# Minibinder variants against a YwqK family antitoxin

This site on a Mucilaginibacter YwqK family antitoxin poses a problem of mixed chemistry: its strands carry acidic and other polar side chains among hydrophobic ones. A binder must cover nonpolar surface without leaving buried polar groups unpaired.

Target sequence: MGLIVTYDDVQQRGTDSGGGIIYYYKGFPLTGMIRETVDGIVVGESEFTDGHIGGVQRLFYSSGQIEEEYTIWFNKLEGTFTEWDKNGNVTSQTYWKNGVQIG

Starting 92-residue minibinder: MKMEKYEKEYEIDGVKYKLESFLLINKPEDSDDPDDFLFQFNIKRLFVDGKRMPWLLQSAGVLNVRSKNLEDAEIELKKKVEKIHEYLKENQ

This is the structural model for those sequences.
Amino acid sequence: MGLIVTYDDVQQRGTDSGGGIIYYYKGFPLTGMIRETVDGIVVGESEFTDGHIGGVQRLFYSSGQIEEEYTIWFNKLEGTFTEWDKNGNVTSQTYWKNGVQIG
Amino acid sequence: MKMEKYEKEYEIDGVKYKLESFLLINKPEDSDDPDDFLFQFNIKRLFVDGKRMPWLLQSAGVLNVRSKNLEDAEIELKKKVEKIHEYLKENQ
Repeated sequence: MGLIVTYDDVQQRGTDSGGGIIYYYKGFPLTGMIRETVDGIVVGESEFTDGHIGGVQRLFYSSGQIEEEYTIWFNKLEGTFTEWDKNGNVTSQTYWKNGVQIG
Repeated sequence: MKMEKYEKEYEIDGVKYKLESFLLINKPEDSDDPDDFLFQFNIKRLFVDGKRMPWLLQSAGVLNVRSKNLEDAEIELKKKVEKIHEYLKENQ
């Protein structure tokens, strides 16, 4: 089970070459998930690796239904980018390699 | 602390931008000034002429602005969008 924190738990320590903010948790580069809530409802999740955005990224509708899911490595999309409607139906699914759409 | 939905639209050199974000407004811990705020924009989506551009926003993620009001913080947000605009011009 991986580390899950909020933006209140982390400190910003500069930017990487892709313009992304580098996050630290308790004095160490963040490896874990930043989870975001609005009125107690999870609306977003972002994985970080060694302080940099890297891993699975998710957005949710207020109902808790997933809205978007994709993966970023080295500031580039990698793998499947999936979008859903509020009823849980897939409305878009594209495939990415090294930041370039290939499907 | 309260995170609110936030949207802003821009037009730069005829190109339309729509930014979707969450916004947190806090008091800096080291300040006694009643007009001293920390505005945190957790940028989630950018649309460029209606097209979703997730990789750029996700890599840039969060903008913190320490200022006296939202209007001044939004100037810094616009500067971020302007930098994205210049990047797209250079790569088109």

Every outcome is a prediction drawn from a computed structure; neither is measured. Each trial mutates the parent, the best design so far, and is compared with it. All mutations are in the binder.

## Trial 1: N64F

N64, in strand 4, grazes target Q12. Phenylalanine here is predicted to weaken binding. The variant has no reliable pose, so the cause is uncertain, though the ring adds bulk and cannot replace the amide's hydrogen-bonding groups.

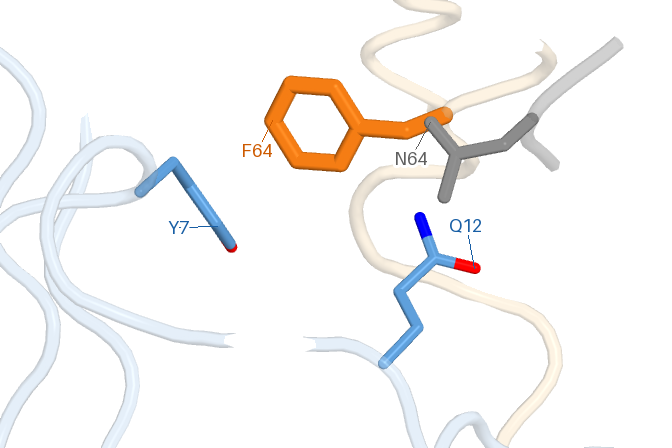
N64F near target Y7 and Q12, with the old side chain gray, the new one orange and target residues blue. In every panel, a dashed line is a polar contact in that particular model; the text goes by what most predictions agree on, which may be fewer bonds.

## Trial 2: R52A

Loop residue R52 forms a salt bridge with target E68. Truncation to alanine is predicted to destabilize the complex. No dependable pose emerges, but losing the charge pair is a likely cause.

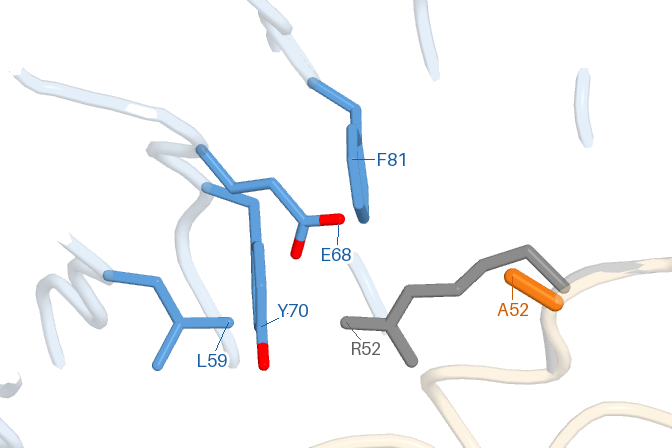
R52A overlaid on the parent's pose, with target L59, E68, Y70 and F81.

## Trial 3: F22Y

F22, in strand 2, rests against target V43. Adding a hydroxyl is predicted to weaken binding. The new contacts are uncertain; a polar group may be costly to bury beside valine.

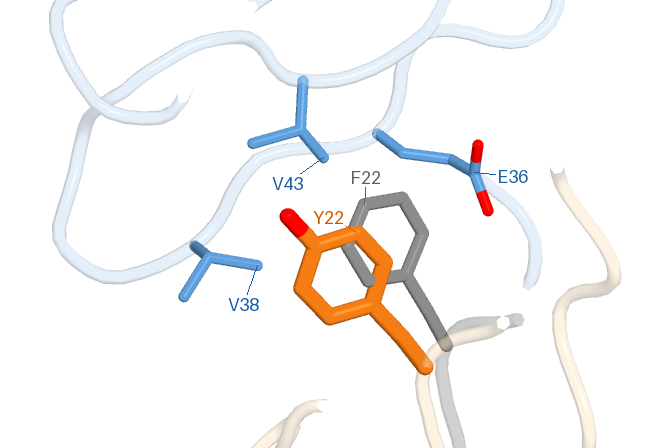
F22Y with target E36, V38 and V43.

## Trial 4: N42K

N42, in strand 3, makes only marginal contact with target Y7 and E36. Lysine is predicted to destabilize the complex, despite the nearby acid. The variant cannot be placed reliably, leaving the reason open.

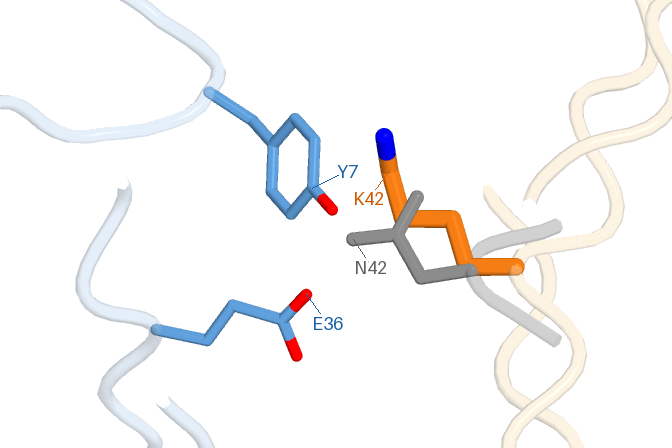
N42K beside target Y7 and E36.

## Trial 5: N42Q

Glutamine extends the N42 amide, which skims target Y7 and E36, by one methylene. This is predicted to weaken binding. The pose is again unresolved, but both replacements are longer than asparagine, suggesting limited room.

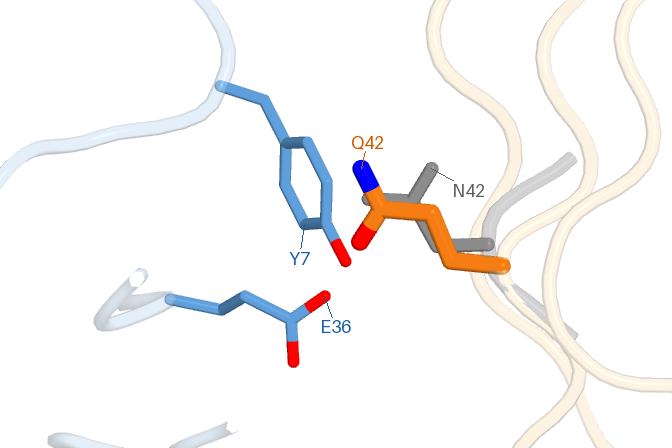
N42Q beside target Y7 and E36.

## Trial 6: R45H

R45, in strand 3, lies against target L59 and forms salt bridges with E67 and E68. With histidine, the complex is predicted to be less stable. No clear pose results; a shorter, mostly neutral ring probably cannot pair with those acids.

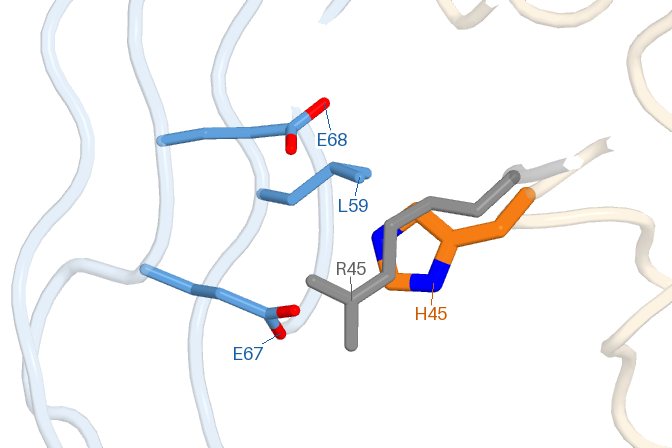
R45H with target L59, E67 and E68.

## Trial 7: R52Q

Glutamine puts a neutral amide where R52 pairs with target E68. Weaker binding is predicted. Although the geometry is uncertain, polarity alone seems a poor substitute for arginine's charge and reach.

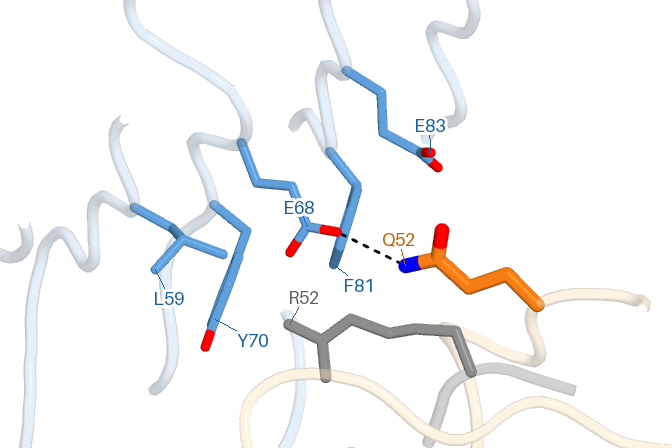
R52Q with target L59, E68, Y70, F81 and E83.

## Trial 8: R45N

Asparagine replaces R45, which spans target L59, E67 and E68. The mutation is predicted to destabilize the complex. Its contacts cannot be assigned, but like histidine it plausibly lacks the length and charge to engage all three.

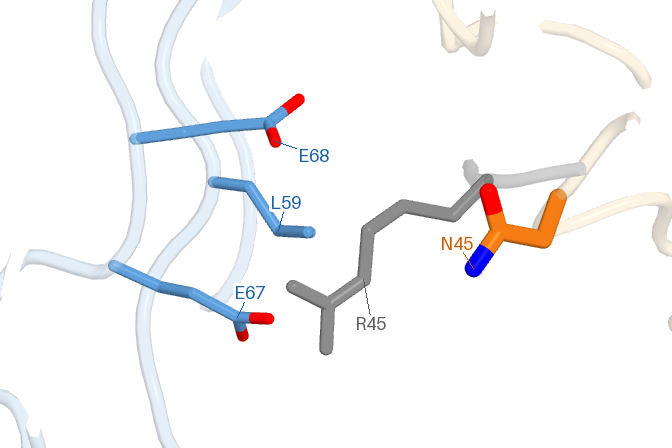
R45N with target L59, E67 and E68.

## Trial 9: W55I

Loop residue W55 leans on target L77. Isoleucine is predicted to weaken binding. There is no trustworthy pose to explain this, though a β-branched side chain might fit the loop poorly.

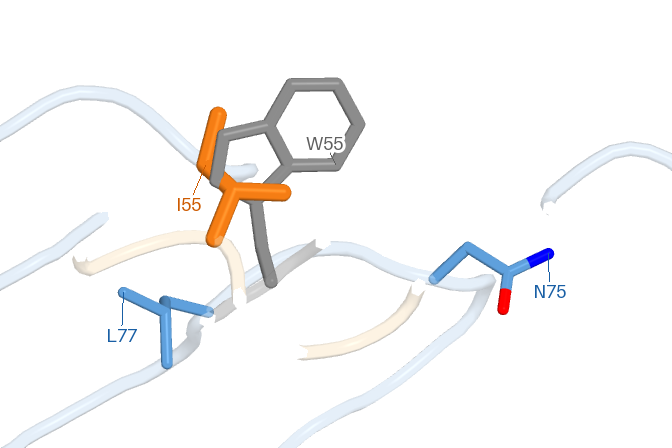
W55I near target N75 and L77.

## Trial 10: R52W

Tryptophan exchanges R52, the partner of target E68, for a large aromatic residue. A less stable complex is predicted. The pose is uncertain, but bulk apparently does not compensate for the salt bridge.

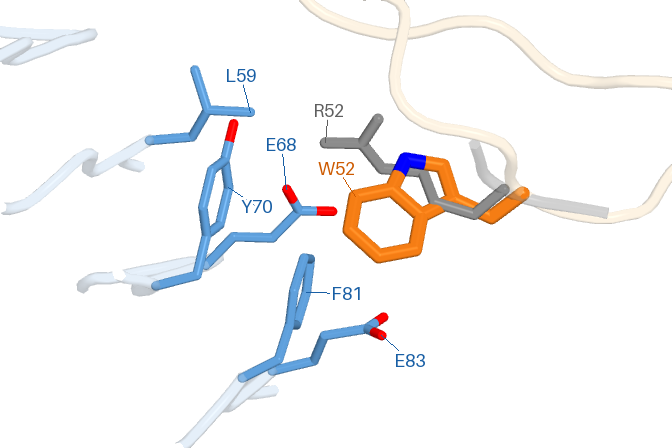
R52W overlaid on the parent's pose, with target L59, E68, Y70, F81 and E83.

## Trial 11: P54A

Loop residue P54 brushes target L77. Alanine is predicted to leave binding essentially unchanged, and the parent is retained. A54 makes no persistent target contact, suggesting that the proline ring contributes little in this parent.

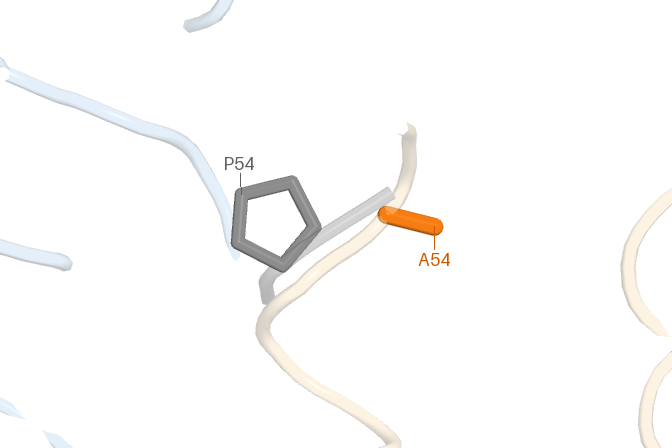
P54A with the parent overlaid on the variant's pose and no target residue near enough to draw.

## Trial 12: R52Y

Tyrosine places a ring and hydroxyl where R52 meets target E68. It is predicted to weaken binding, and no reliable pose is found. All four replacements remove the positive charge, their likeliest shared defect. The starting design remains the parent.

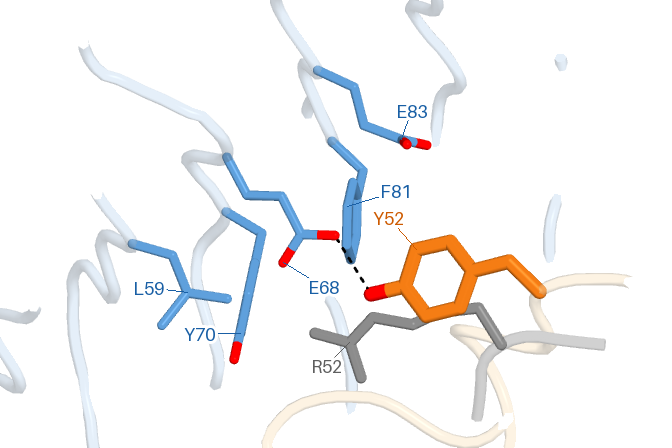
R52Y with target L59, E68, Y70, F81 and E83.

## Trial 13: N26Y

N26, in strand 2, has no lasting contact with the target. Tyrosine is predicted to strengthen binding greatly, and the variant becomes the parent. Y26 hydrogen-bonds to target Q12, probably because it spans a gap that asparagine cannot. Elsewhere, binder M1 gains a backbone hydrogen bond to target D8, and binder Q58 settles against target L77.

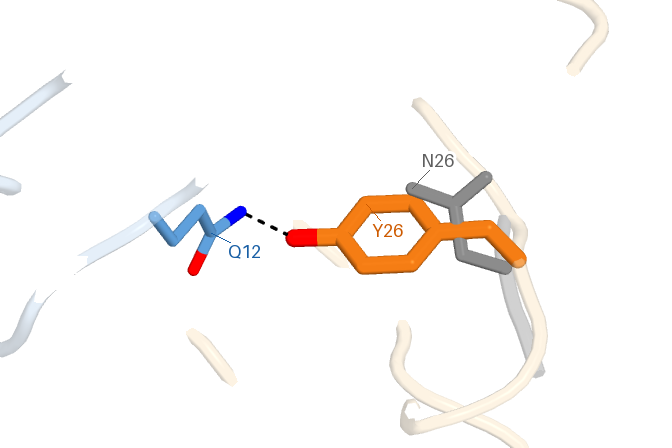
N26Y and target Q12, with the parent overlaid on the variant's pose.

## Trial 14: Y26T

Y26 hydrogen-bonds to target Q12; threonine holds its hydroxyl much nearer the backbone. The mutation is predicted to destabilize the complex severely, so Y26 stays. T26 makes no sustained contact, supporting the inference that reach matters. Binder N42 gains a hydrogen bond to target E36, but binder K5, Q40 and Q58 lose their packing against target V43, I21 and L77, respectively.

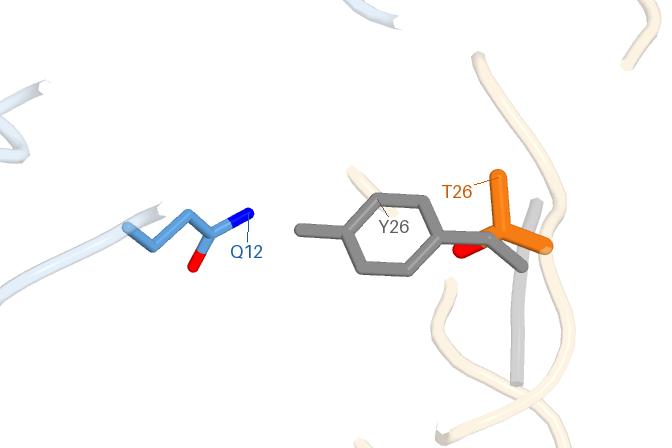
Y26T with target Q12.

## Trial 15: L24F

L24, in strand 2, sits against target Y7. Much weaker binding is predicted with phenylalanine, and leucine is kept. F24 still contacts that tyrosine, and binder K44 gains a hydrogen bond to target S46. However, hydrogen bonds from binder M1 to target D8 and binder Q40 to target Y23 disappear, suggesting that the larger ring shifts the interface.

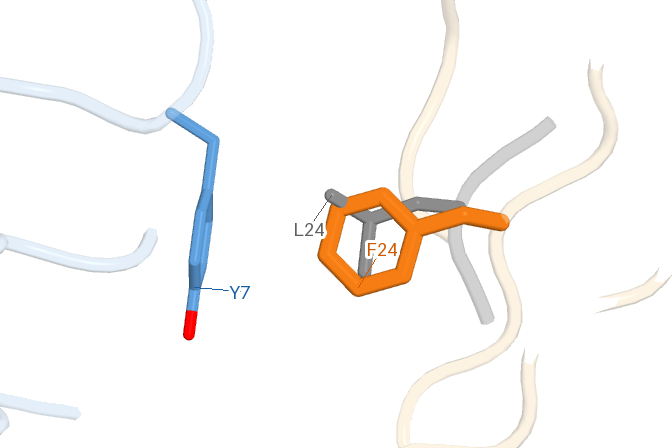
L24F with target Y7.

## Trial 16: R66I

R66, in strand 4, has no consistent target partner. Isoleucine is predicted to stabilize the complex and is carried forward. I66 packs against target I21, a hydrophobic match that probably underlies the gain. Binder N64 now hydrogen-bonds to the backbone of target I21, while binder E29 contacts target Q11 and forms a salt bridge with target R13. Binder Q58 and V62 lose their packing against target L77 and I21, respectively.

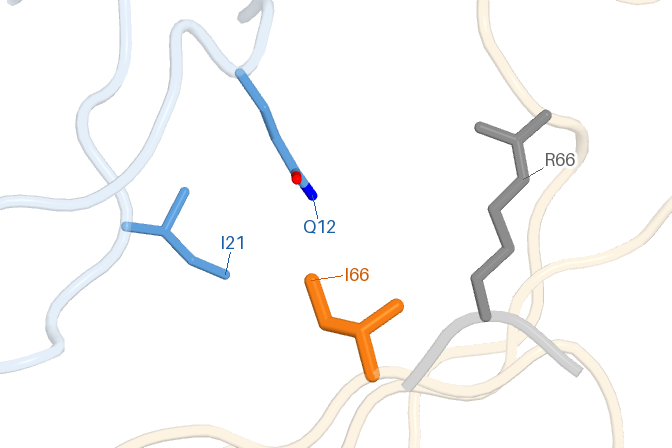
R66I near target Q12 and I21, with the parent overlaid on the variant's pose.

## Trial 17: W55G

In this parent, loop residue W55 lies against target W96. Removing its side chain is predicted to strengthen binding, making this variant the parent. G55 only grazes target L77, but binder L63 gains packing against target G19 and G20. Glycine's flexibility may let the binder settle in a way that tryptophan and isoleucine do not, although W55I is tested in a different parent.

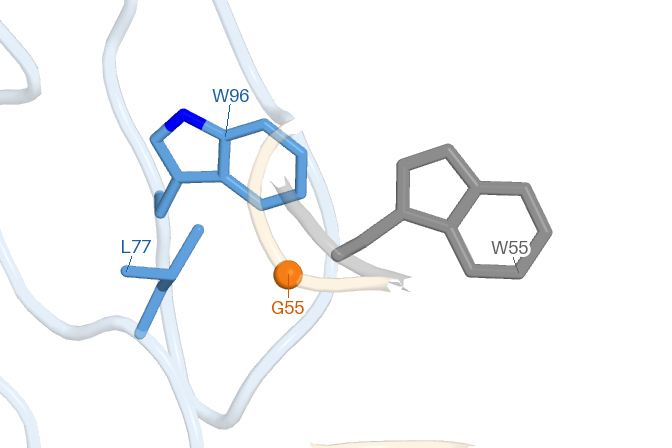
W55G with target L77 and W96.

## Trial 18: F22K

F22 now contacts target E36, V43 and L59 from strand 2. Lysine is predicted to destabilize the complex sharply, and the parent stands. K22 makes only glancing contact with target E36 and V43, and binder K5 loses its packing against that valine. Together with F22Y, this suggests that the patch prefers a nonpolar side chain despite the adjacent acid.

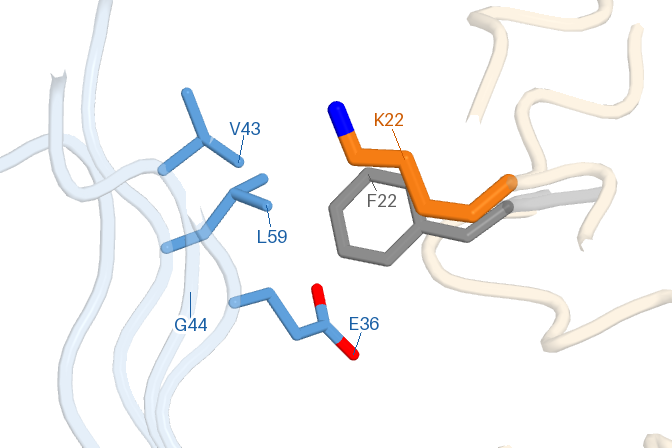
F22K with target E36, V43, G44 and L59.

## N26Y+W55G+R66I

The best design overall carries N26Y+W55G+R66I. Its interface is modelled with confidence, and it is predicted to bind far more strongly than the start.

Final sequence: MKMEKYEKEYEIDGVKYKLESFLLIYKPEDSDDPDDFLFQFNIKRLFVDGKRMPGLLQSAGVLNVISKNLEDAEIELKKKVEKIHEYLKENQ

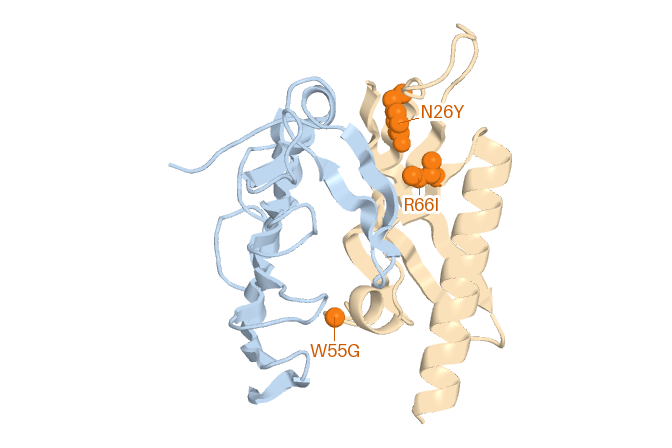
The final complex, with the target pale blue, the binder pale orange and the positions of N26Y+W55G+R66I marked by orange spheres.

## What the target wants from a binder

The predictions favor long, positive side chains opposite the target's acids: binder R45 at E67 and E68, and binder R52 at E68. Binder K44 similarly pairs with target E36, though no trial tests it.

They also favor well-sized nonpolar residues, with binder F22 against target V43 and L59, binder L24 against target Y7, and binder I66 against target I21. Polar partners appear to need suitable reach: tyrosine at binder position 26 for target Q12, and compact asparagines at 42 and 64 for target Y7 and the I21 backbone. At binder position 55, glycine is favored over tryptophan, at least alongside Y26 and I66.

The binder changes predicted to be unfavorable are removing the charge at 45 or 52, adding polarity at 22, using short side chains at 26, placing isoleucine at 55, and enlarging 24, 42 or 64.